# Replacing residues in an antibody against a Prunus transposable element protein

The target was a transposable element protein from Prunus, possibly a single domain of it. Its site was largely helical, mixing aromatic, aliphatic and charged side chains.

Target sequence: MEQSGSKTSHAEKPEKLKGTDFKRRFLDFKMVDSKPVVKQVEDLQKIIHEILAEGMKINESFQVAFLIEKLPQNWKEFKSYLKHKRKEMSMEDLIIRLRIKEDN

Starting antibody Fv: VH: EVQLQQSGTVLARPGTSVKMSCKASGYTFTKASMHWVKQRPGQGLEWIGSIRISNGETNYKQKFKGKAKLTAVTSASTAYMEVNSLTNEDSAVYYCTRVLLMGALDYWGQGTLVTVSA VL: DIQMTQTTSSLSASLGDRVTIGCRASQDIWDDLNWYQQKPDGAVRLLIYYAGVLQSGVPSRFSGSGSGTHFSLTISNLEQEDIGTYFCHQSYDYPWTFGSGTKLEIK

Computed backbone of the complex, before any changes:
């Protein structure tokens, strides 16, 4: 048991654990009503950036759909508007639109 | 500074075609859409259609399908509109205008006057 | 198609006045409402987008309000350069449509 553990233990270098951590953080990502949406989008984008930097691919249209679905409960009605518009938006378009909505 | 420079006045006969140009400067041409708007004398603004410069995808108001053709030459930063089978109803000023990322027509050309007469 | 209605076709006002131009949509367009000014020489510029956001370079005496189906443009402290025709425009659904315009004259 020592030999099998030792192979994986040193192969558990920070980079491998870091990559798995970012995937899990992405899947578990949630927004809350108590924080500004733009700030929470920045948090999500950091996670996405790290996943892409690991050489993984996330389709942009999927990123857009994911972000819209994760919007907090107090944005529920605006979420339906965004779903209507989502095929026309890049991630940059979406973030700009969210900033405008939050600034009112 | 964003600028849209349109081609000059056209005097045309019925049944002919006109192709007008809109040269863009001051921004990355391929990052935006170009839209075209018609205004008949003494009347309001009418949306004709659009072209997404990055991929050439067009969208037209139904009445202009087959009537107007939108194209672009990215190496020249120039959008074009051709209006065929001209009639008196086509006498108008035609504007090109850039779409802001959020659907706003944020910069406008000076307009191209087209006059159709026998 | 979404119809945009500007019931006031023309307005006459004095320098320094505050005017409000209305625009109604035939269905809910959320905030996808934009305002344009056309000068007498035909030049057109964007004033307001997303119902209330002021375009860069436009004087702060211009403001927009409303959402859904009812919108307005307010011009405070009218100046001579404000002469022109004002159009609302919806960018919610294709085909995009404009109101018929409100012509503003300074007496």
């Amino acid at each position: 048991m020592e030999q099998s553990g030792s192979k994986t233990s040193h192969a558990e270098k920070p980079e491998k654990l870091k990559g798995t951590d970012f995937k899990r953080r992405f899947l578990d990502f949630k927004m809350v009503d108590s924080k500004p949406v733009v700030k929470q989008v920045e948090d999500l984008q950091k996670i996405i950036h790290e996943i892409l930097a690991e050489g993984m691919k996330i389709n942009e249209s999927f990123q857009v759909a994911f972000l819209i679905e994760k919007l907090p409960q107090n944005w529920k009605e605006f979420k339906s508007y965004l779903k209507h518009k989502r095929k026309e938006m890049s991630m940059e378009d979406l973030i700009i639109r969210l900033r405008i909505k939050e600034d009112n | 500074e964003v600028q849209l420079q349109q081609s000059g006045t056209v005097l045309a006969r019925p049944g002919t075609s006109v192709k007008m140009s809109c040269k863009a400067s001051g921004y990355t041409f391929t990052k935006a859409s170009m839209h075209w708007v018609k205004q008949r004398p003494g009347q309001g603004l009418e949306w004709i259609g659009s072209i997404r410069i990055s991929n050439g995808e067009t969208n037209y108001k139904q009445k202009f399908k087959g009537k107007a053709k939108l194209t672009a030459v990215t190496s020249a930063s120039t959008a074009y509109m051709e209006v065929n089978s001209l009639t008196n109803e086509d006498s108008a000023v035609y504007y090109c205008t850039r779409v802001l990322l959020m659907g706003a027509l944020d910069y406008w050309g000076q307009g191209t006057l087209v006059t159709v007469s026998a | 198609d979404i119809q945009m209605t500007q019931t006031t076709s023309s307005l006459s006002a004095s320098l320094g006045d505050r005017v409000t131009i209305g625009c109604r949509a035939s269905q809910d367009i959320w905030d996808d409402l934009n305002w344009y000014q056309q000068k007498p020489d035909g030049a057109v510029r964007l004033l307001i987008y997303y119902a209330g956001v002021l375009q860069s370079g436009v004087p702060s005496r211009f403001s927009g309000s409303g959402s859904g189906t009812h919108f307005s443009l307010t011009i405070s402290n009218l100046e001579q350069e404000d002469i022109g025709t004002y159009f609302c425009h919806q960018s919610y659904d294709y085909p995009w449509t404009f109101g018929s315009g409100t012509k503003l004259e300074i007496k």

All structures and binding outcomes here were computed, and none was measured. Numbering runs sequentially along each chain, without an antibody numbering scheme. Binder residues are marked VH or VL, and unmarked ones belong to the target. Each candidate was built on, and compared with, the best design so far, called the baseline.

## 1. VH 102, VL 32 and VL 94

The first candidate changed VH methionine 102 to tyrosine, VL aspartate 32 to asparagine and VL tyrosine 94 to asparagine. VH Met102 had no stable contact, and VL Tyr94 only grazed Glu88. VL Asp32, in CDR-L1, packed against and hydrogen-bonded to Tyr81 and formed a salt bridge with Lys85.

It was predicted to bind far worse, with no reliable pose. Losing the charge facing Lys85 may have mattered, but the replacements could not be separated.

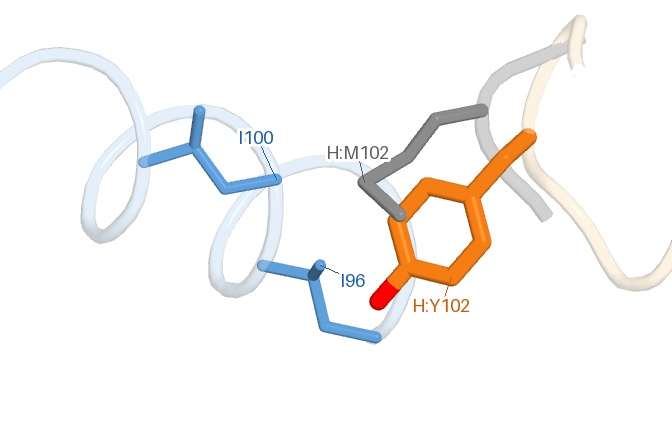
VH methionine 102 to tyrosine, overlaid on the baseline pose near Ile96 and Ile100, with the old side chain gray, the new one orange and target residues blue. Here and below, any dashes link polar atoms that lie close in one sampled model; the text goes by what most predictions agree on, which may be fewer bonds.

## 2. VL 92

VL tyrosine 92 to serine altered a CDR-L3 residue that rested on Tyr81 and His84 and made a backbone hydrogen bond to Lys85.

This was a poorer predicted binder, and its placement was uncertain. Serine was probably too small to cover the two target rings.

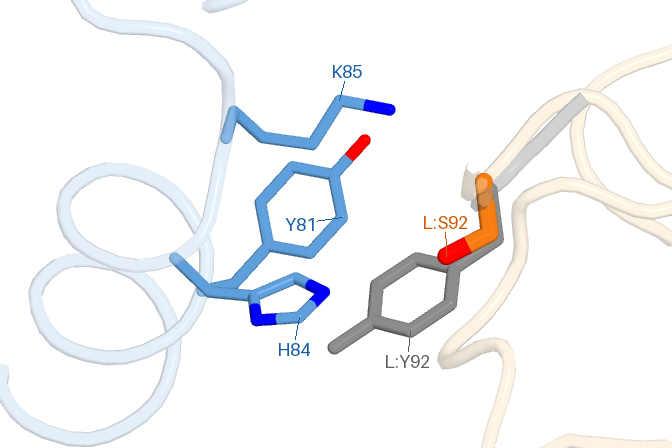
VL tyrosine 92 to serine, with Tyr81, His84 and Lys85.

## 3. VL 94

VL tyrosine 94 to tryptophan enlarged the CDR-L3 ring that grazed Glu88.

Predicted binding was about the same, and the baseline stayed. Tryptophan also just brushed Glu88, suggesting a peripheral position, while VL Tyr92 added a backbone hydrogen bond to His84.

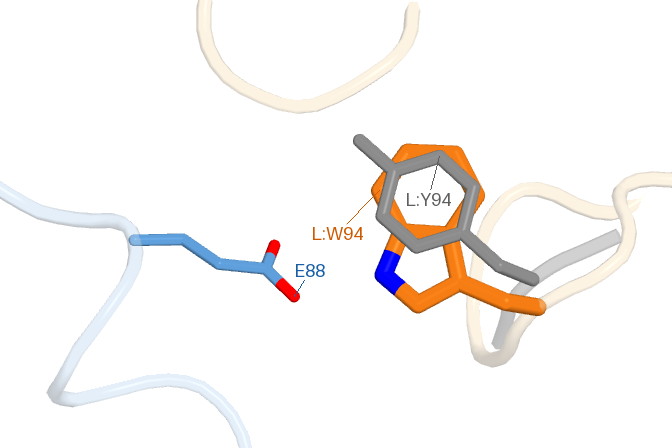
VL tyrosine 94 to tryptophan, with Glu88.

## 4. VL 50

VL tyrosine 50 to glutamate put an acid in place of a CDR-L2 ring lying against Arg97 and Ile100.

The candidate was level with the baseline by the score and was not kept. The glutamate and VL Asp32 formed salt bridges with Arg97, while VL Asp31 lost its own. VH Met102 also packed on Arg97, and VL Tyr92 gained a backbone bond to His84. These gains plausibly offset the missing ring.

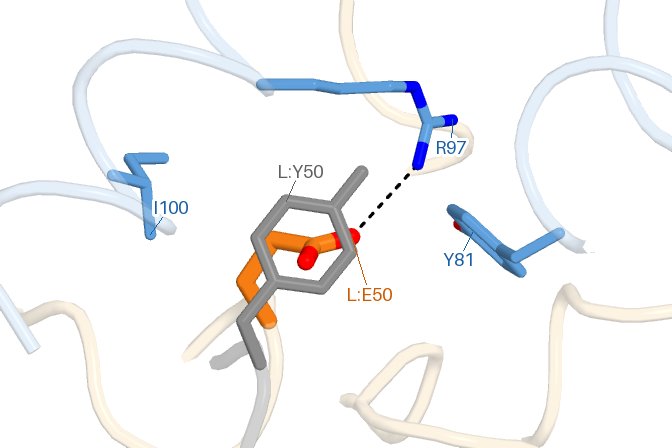
VL tyrosine 50 to glutamate, with Tyr81, Arg97 and Ile100.

## 5. VL 50

VL tyrosine 50 to histidine offered Arg97 and Ile100 a smaller, more polar ring.

It was predicted to bind worse. Histidine scarcely reached either residue, though VH Met102 gained contact with Arg97. It apparently gave up packing without glutamate's compensating charge.

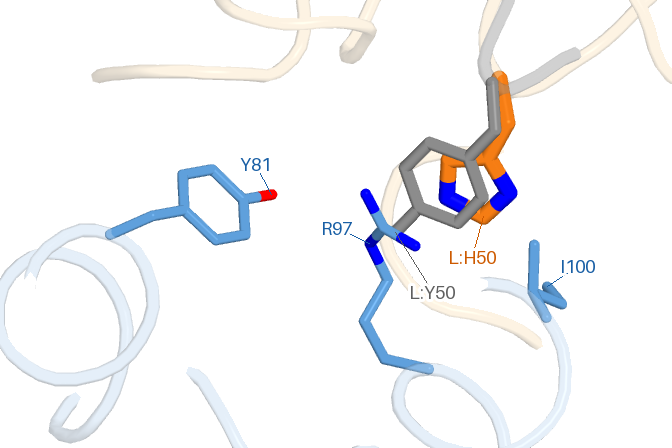
VL tyrosine 50 to histidine, with Tyr81, Arg97 and Ile100.

## 6. VH 101, VL 32 and VL 50

This candidate combined VH leucine 101 to methionine, VL aspartate 32 to glutamine and VL tyrosine 50 to phenylalanine. The leucine, in CDR-H3, had grazed Ile96, the aspartate had held Tyr81 and Lys85, and the tyrosine had covered Arg97 and Ile100.

It was far inferior by the score and could not be placed confidently. Neutralizing VL 32 was again a suspect, though not an isolated one.

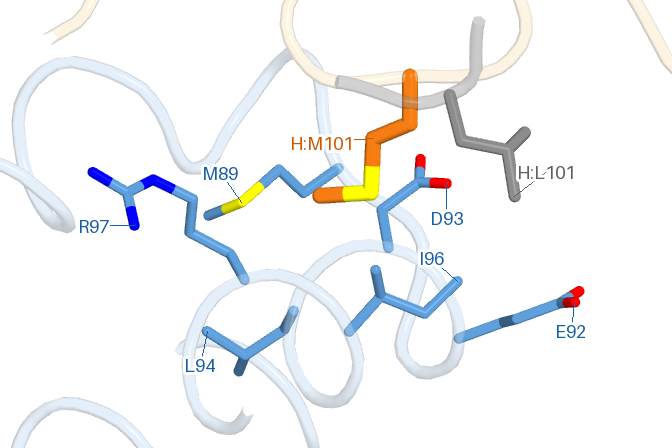
VH leucine 101 to methionine, overlaid on the baseline pose, with Met89, Glu92, Asp93, Leu94, Ile96 and Arg97.

## 7. VL 91, VL 92 and VL 93

In CDR-L3, the replacements were VL serine 91 to glycine, VL tyrosine 92 to isoleucine and VL aspartate 93 to serine. The first two had made backbone bonds to Lys85, the tyrosine had also covered Tyr81 and His84, and the aspartate had hydrogen-bonded to His84.

The result was a poorer predicted binder with a shifted pose. Glycine kept its backbone bond, isoleucine touched only Tyr81, and the new serine had no stable partner. VL Trp30 traded Phe78 for His84, and VH Arg52 paired with the target's Asp93. A weakened hold on His84 and Lys85 may have contributed, as may repulsion from VL Asp28 approaching Glu77.

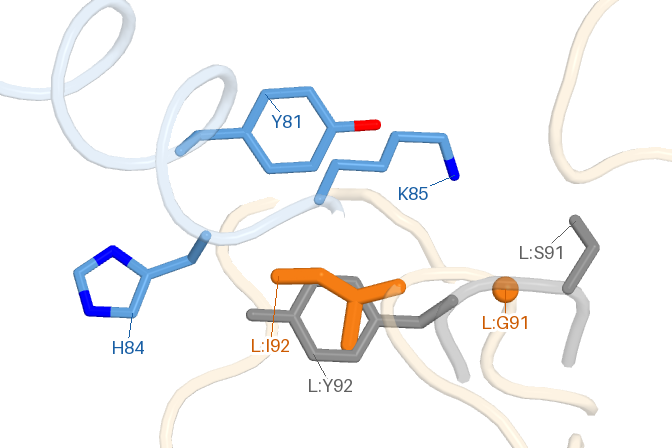
VL tyrosine 92 to isoleucine and VL serine 91 to glycine, with Tyr81, His84 and Lys85.

## 8. VL 49

VL tyrosine 49 to phenylalanine removed the hydroxyl from a framework residue in faint contact with Ile100.

Predicted binding hardly changed, so the baseline stood. The contact remained faint, and the hydroxyl seemed dispensable. Elsewhere, VL Tyr92 gained a backbone bond to His84 and VL Tyr94 packed on Glu88.

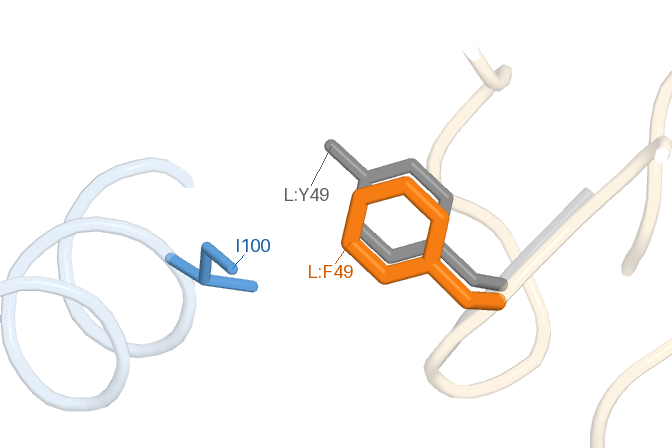
VL tyrosine 49 to phenylalanine, with Ile100.

## 9. VL 92

VL tyrosine 92 to arginine exchanged the ring on Tyr81 and His84 for a long, charged side chain.

It was predicted to bind far worse, and no dependable pose emerged. Besides removing the ring, it probably brought unwelcome positive charge near Lys85.

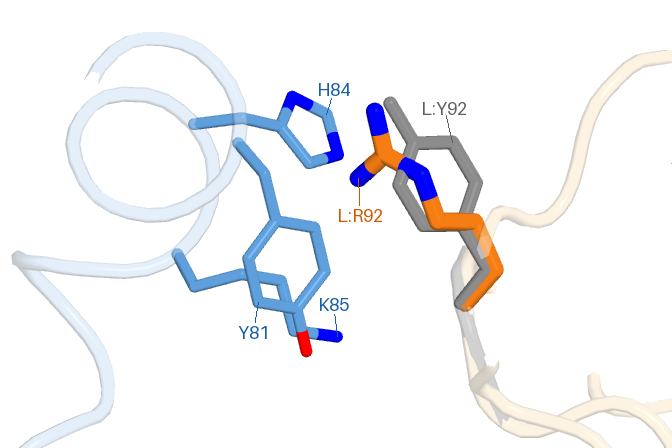
VL tyrosine 92 to arginine, overlaid on the baseline pose, with Tyr81, His84 and Lys85.

## 10. VL 50, VL 91 and VL 92

Here VL tyrosine 50 to glutamine accompanied VL serine 91 to threonine and VL tyrosine 92 to lysine. The old residues had contacted Arg97 and Ile100 from CDR-L2, and Tyr81, His84 and Lys85 from CDR-L3.

This was a much poorer predicted binder, with an unresolved placement. Lysine at VL 92 may have repeated arginine's problem, although the other replacements could have contributed.

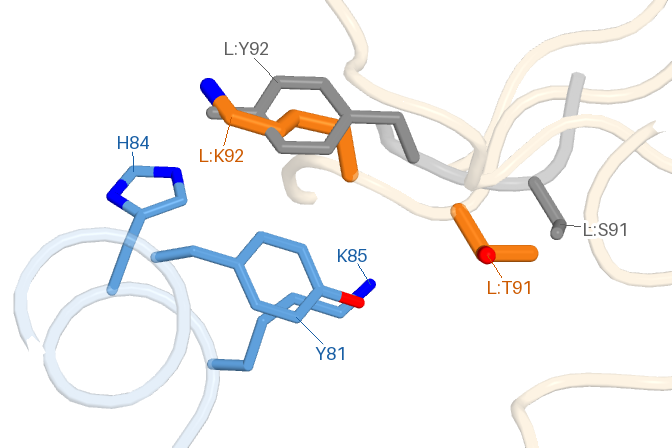
VL tyrosine 92 to lysine and VL serine 91 to threonine, with Tyr81, His84 and Lys85.

## 11. VL 32

VL aspartate 32 to serine tested the partner of Tyr81 and Lys85 on its own.

The candidate was far inferior by the score, without a trustworthy pose. Serine can hydrogen-bond but cannot form a salt bridge, so this result, like those with asparagine and glutamine, suggested that the charge mattered.

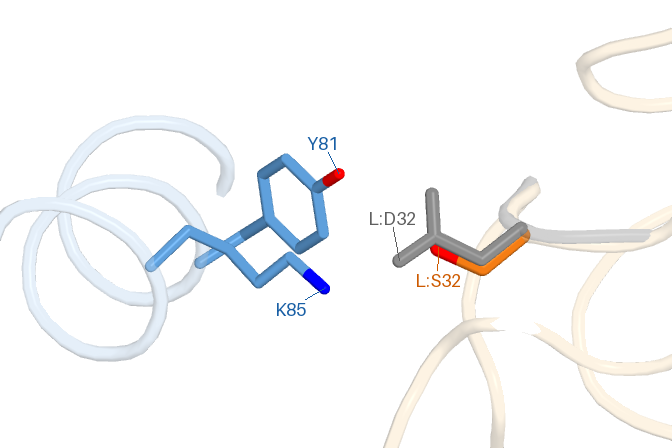
VL aspartate 32 to serine, overlaid on the baseline pose, with Tyr81 and Lys85.

## 12. VL 32

VL aspartate 32 to glutamate lengthened the acid facing Tyr81 and Lys85 by one carbon.

It was predicted to bind worse. The hydrogen bond, packing and salt bridge all survived, so the contacts did not explain the decline. The longer, more flexible chain may have fitted less comfortably.

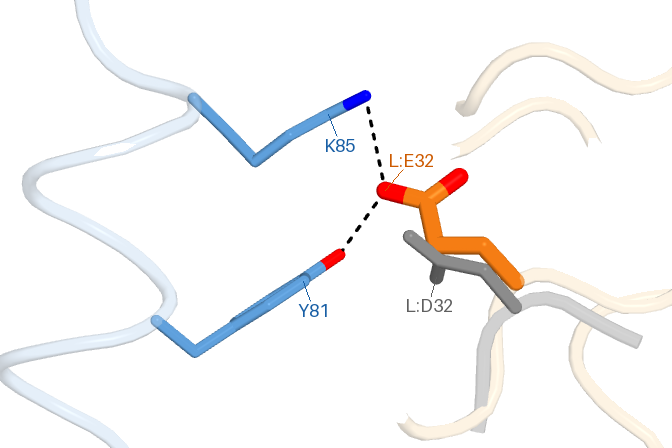
VL aspartate 32 to glutamate, with Tyr81 and Lys85.

## 13. VL 50, VL 92 and VL 94

This candidate joined VL tyrosine 50 to phenylalanine, VL tyrosine 92 to phenylalanine and VL tyrosine 94 to lysine. The first ring had lain on Arg97 and Ile100, the second on Tyr81 and His84, and the third had grazed Glu88.

It was predicted to bind better and became the baseline. Both phenylalanines kept the tyrosines' contacts, the lysine found no lasting partner, and VH Met102 packed on Arg97. Rings without hydroxyls may have been easier to bury, but no single replacement could be credited.

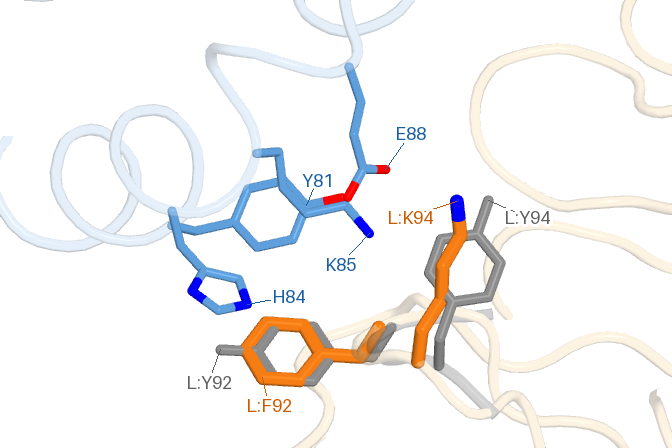
VL tyrosine 92 to phenylalanine and VL tyrosine 94 to lysine, with Tyr81, His84, Lys85 and Glu88.

## 14. VL 50

VL phenylalanine 50 to threonine put a small, branched residue where the ring met Arg97 and Ile100.

It was about equal by the score, so phenylalanine stayed. Threonine packed only on Ile100, joined there by VL Val53, while VH Met102 left Met89. As with glutamate, other contacts seemed able to make up for the ring.

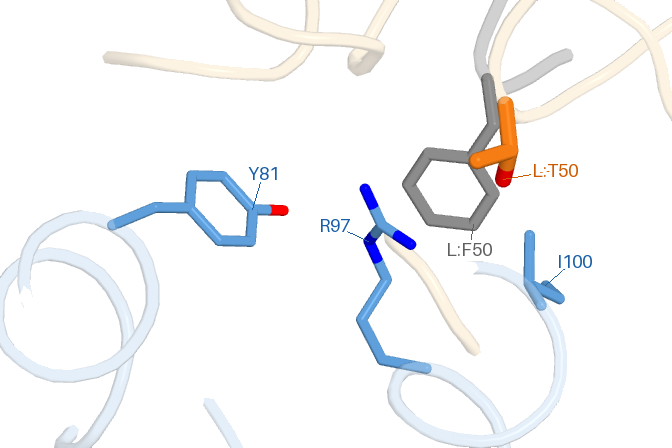
VL phenylalanine 50 to threonine, with Tyr81, Arg97 and Ile100.

## 15. VL 31

VL aspartate 31 to alanine removed a CDR-L1 acid that formed a salt bridge with Arg97.

This better predicted binder became the baseline. Alanine made no stable contact, and VL Asp93 lost its bond to His84. In CDR-H3, VH Leu101 moved from Ile96 to Glu92, while VH Met102 left Met89, packed on Ile96 and made a backbone bond to the target's Asp93. That rearrangement may have outweighed the salt bridge, which was perhaps redundant with VL Asp32 nearby.

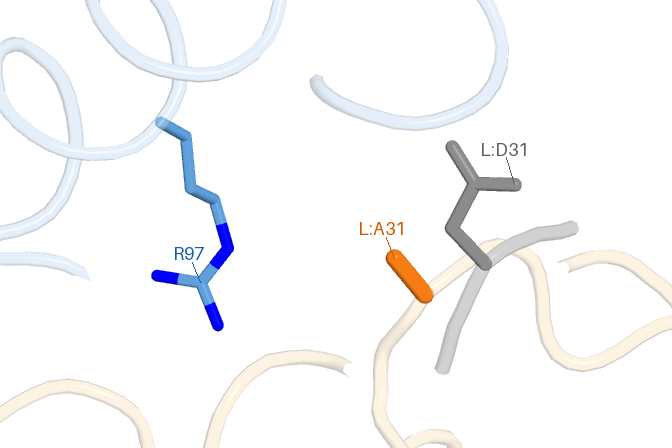
VL aspartate 31 to alanine, with Arg97.

## 16. VL 30, VL 50 and VL 92

The replacements were VL tryptophan 30 to leucine, VL phenylalanine 50 to valine and VL phenylalanine 92 to tyrosine. The tryptophan, in CDR-L1, had spanned Glu77, Phe78 and Tyr81. VL Phe50 had covered Arg97 and Ile100, and VL Phe92 had covered Tyr81 and His84.

The candidate was predicted to bind far worse and had no convincing pose. Since tyrosine at VL 92 and a small residue at VL 50 had been tolerated, losing the broad tryptophan ring was the likeliest cause, though it was never tested alone.

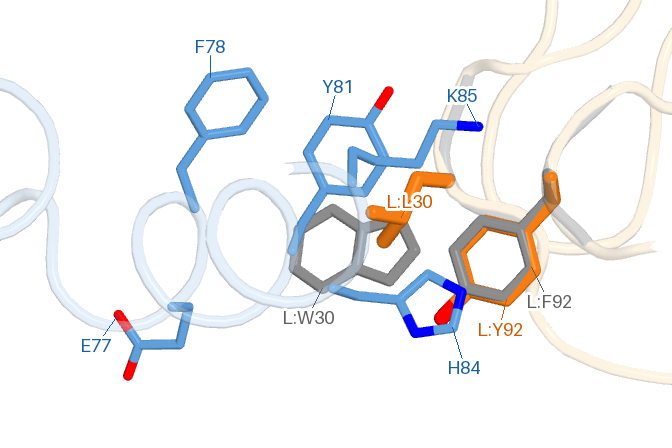
VL phenylalanine 92 to tyrosine and VL tryptophan 30 to leucine, overlaid on the baseline pose, with Glu77, Phe78, Tyr81, His84 and Lys85.

## What the target wanted from a binder

Candidate 15 was the best overall, carrying VL Ala31, VL Phe50, VL Phe92 and VL Lys94. It was predicted to bind far better than the starting design, with moderate confidence in the modelled interface.

Final sequence: VH: EVQLQQSGTVLARPGTSVKMSCKASGYTFTKASMHWVKQRPGQGLEWIGSIRISNGETNYKQKFKGKAKLTAVTSASTAYMEVNSLTNEDSAVYYCTRVLLMGALDYWGQGTLVTVSA VL: DIQMTQTTSSLSASLGDRVTIGCRASQDIWADLNWYQQKPDGAVRLLIYFAGVLQSGVPSRFSGSGSGTHFSLTISNLEQEDIGTYFCHQSFDKPWTFGSGTKLEIK

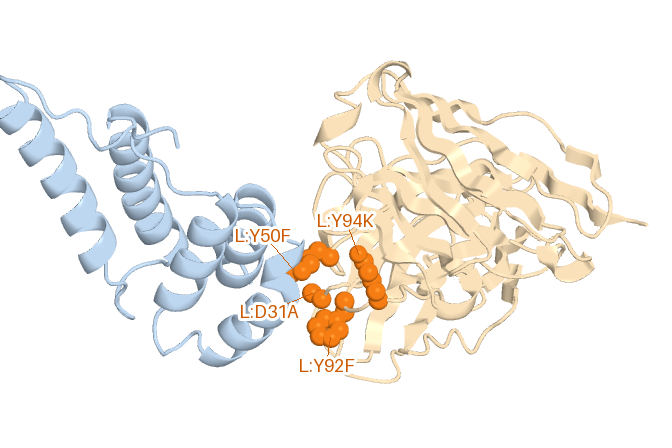
The final complex, with the target pale blue, the binder pale orange and side chains differing from the start as orange spheres.

The predictions favored an aromatic ring at VL 92 against Tyr81 and His84 and, less certainly, tryptophan at VL 30 across Glu77, Phe78 and Tyr81. They favored aspartate specifically at VL 32, which finally bonded to Tyr81 and paired with both Lys85 and Arg97. The backbones of VL 91 and VL 92 also held Lys85.

Around Ile96, Arg97 and Ile100, the modelled interface relied on nonpolar packing from VH Met102, VL Phe50 and VL Val53, with VH Leu101 against Glu92. VL 50 also accepted glutamate or threonine, VL 49 and VL 94 appeared tolerant, and alanine was preferred to aspartate at VL 31. The predictions argued against neutralizing or lengthening VL Asp32, against histidine at VL 50, and against small or positively charged side chains at VL 92.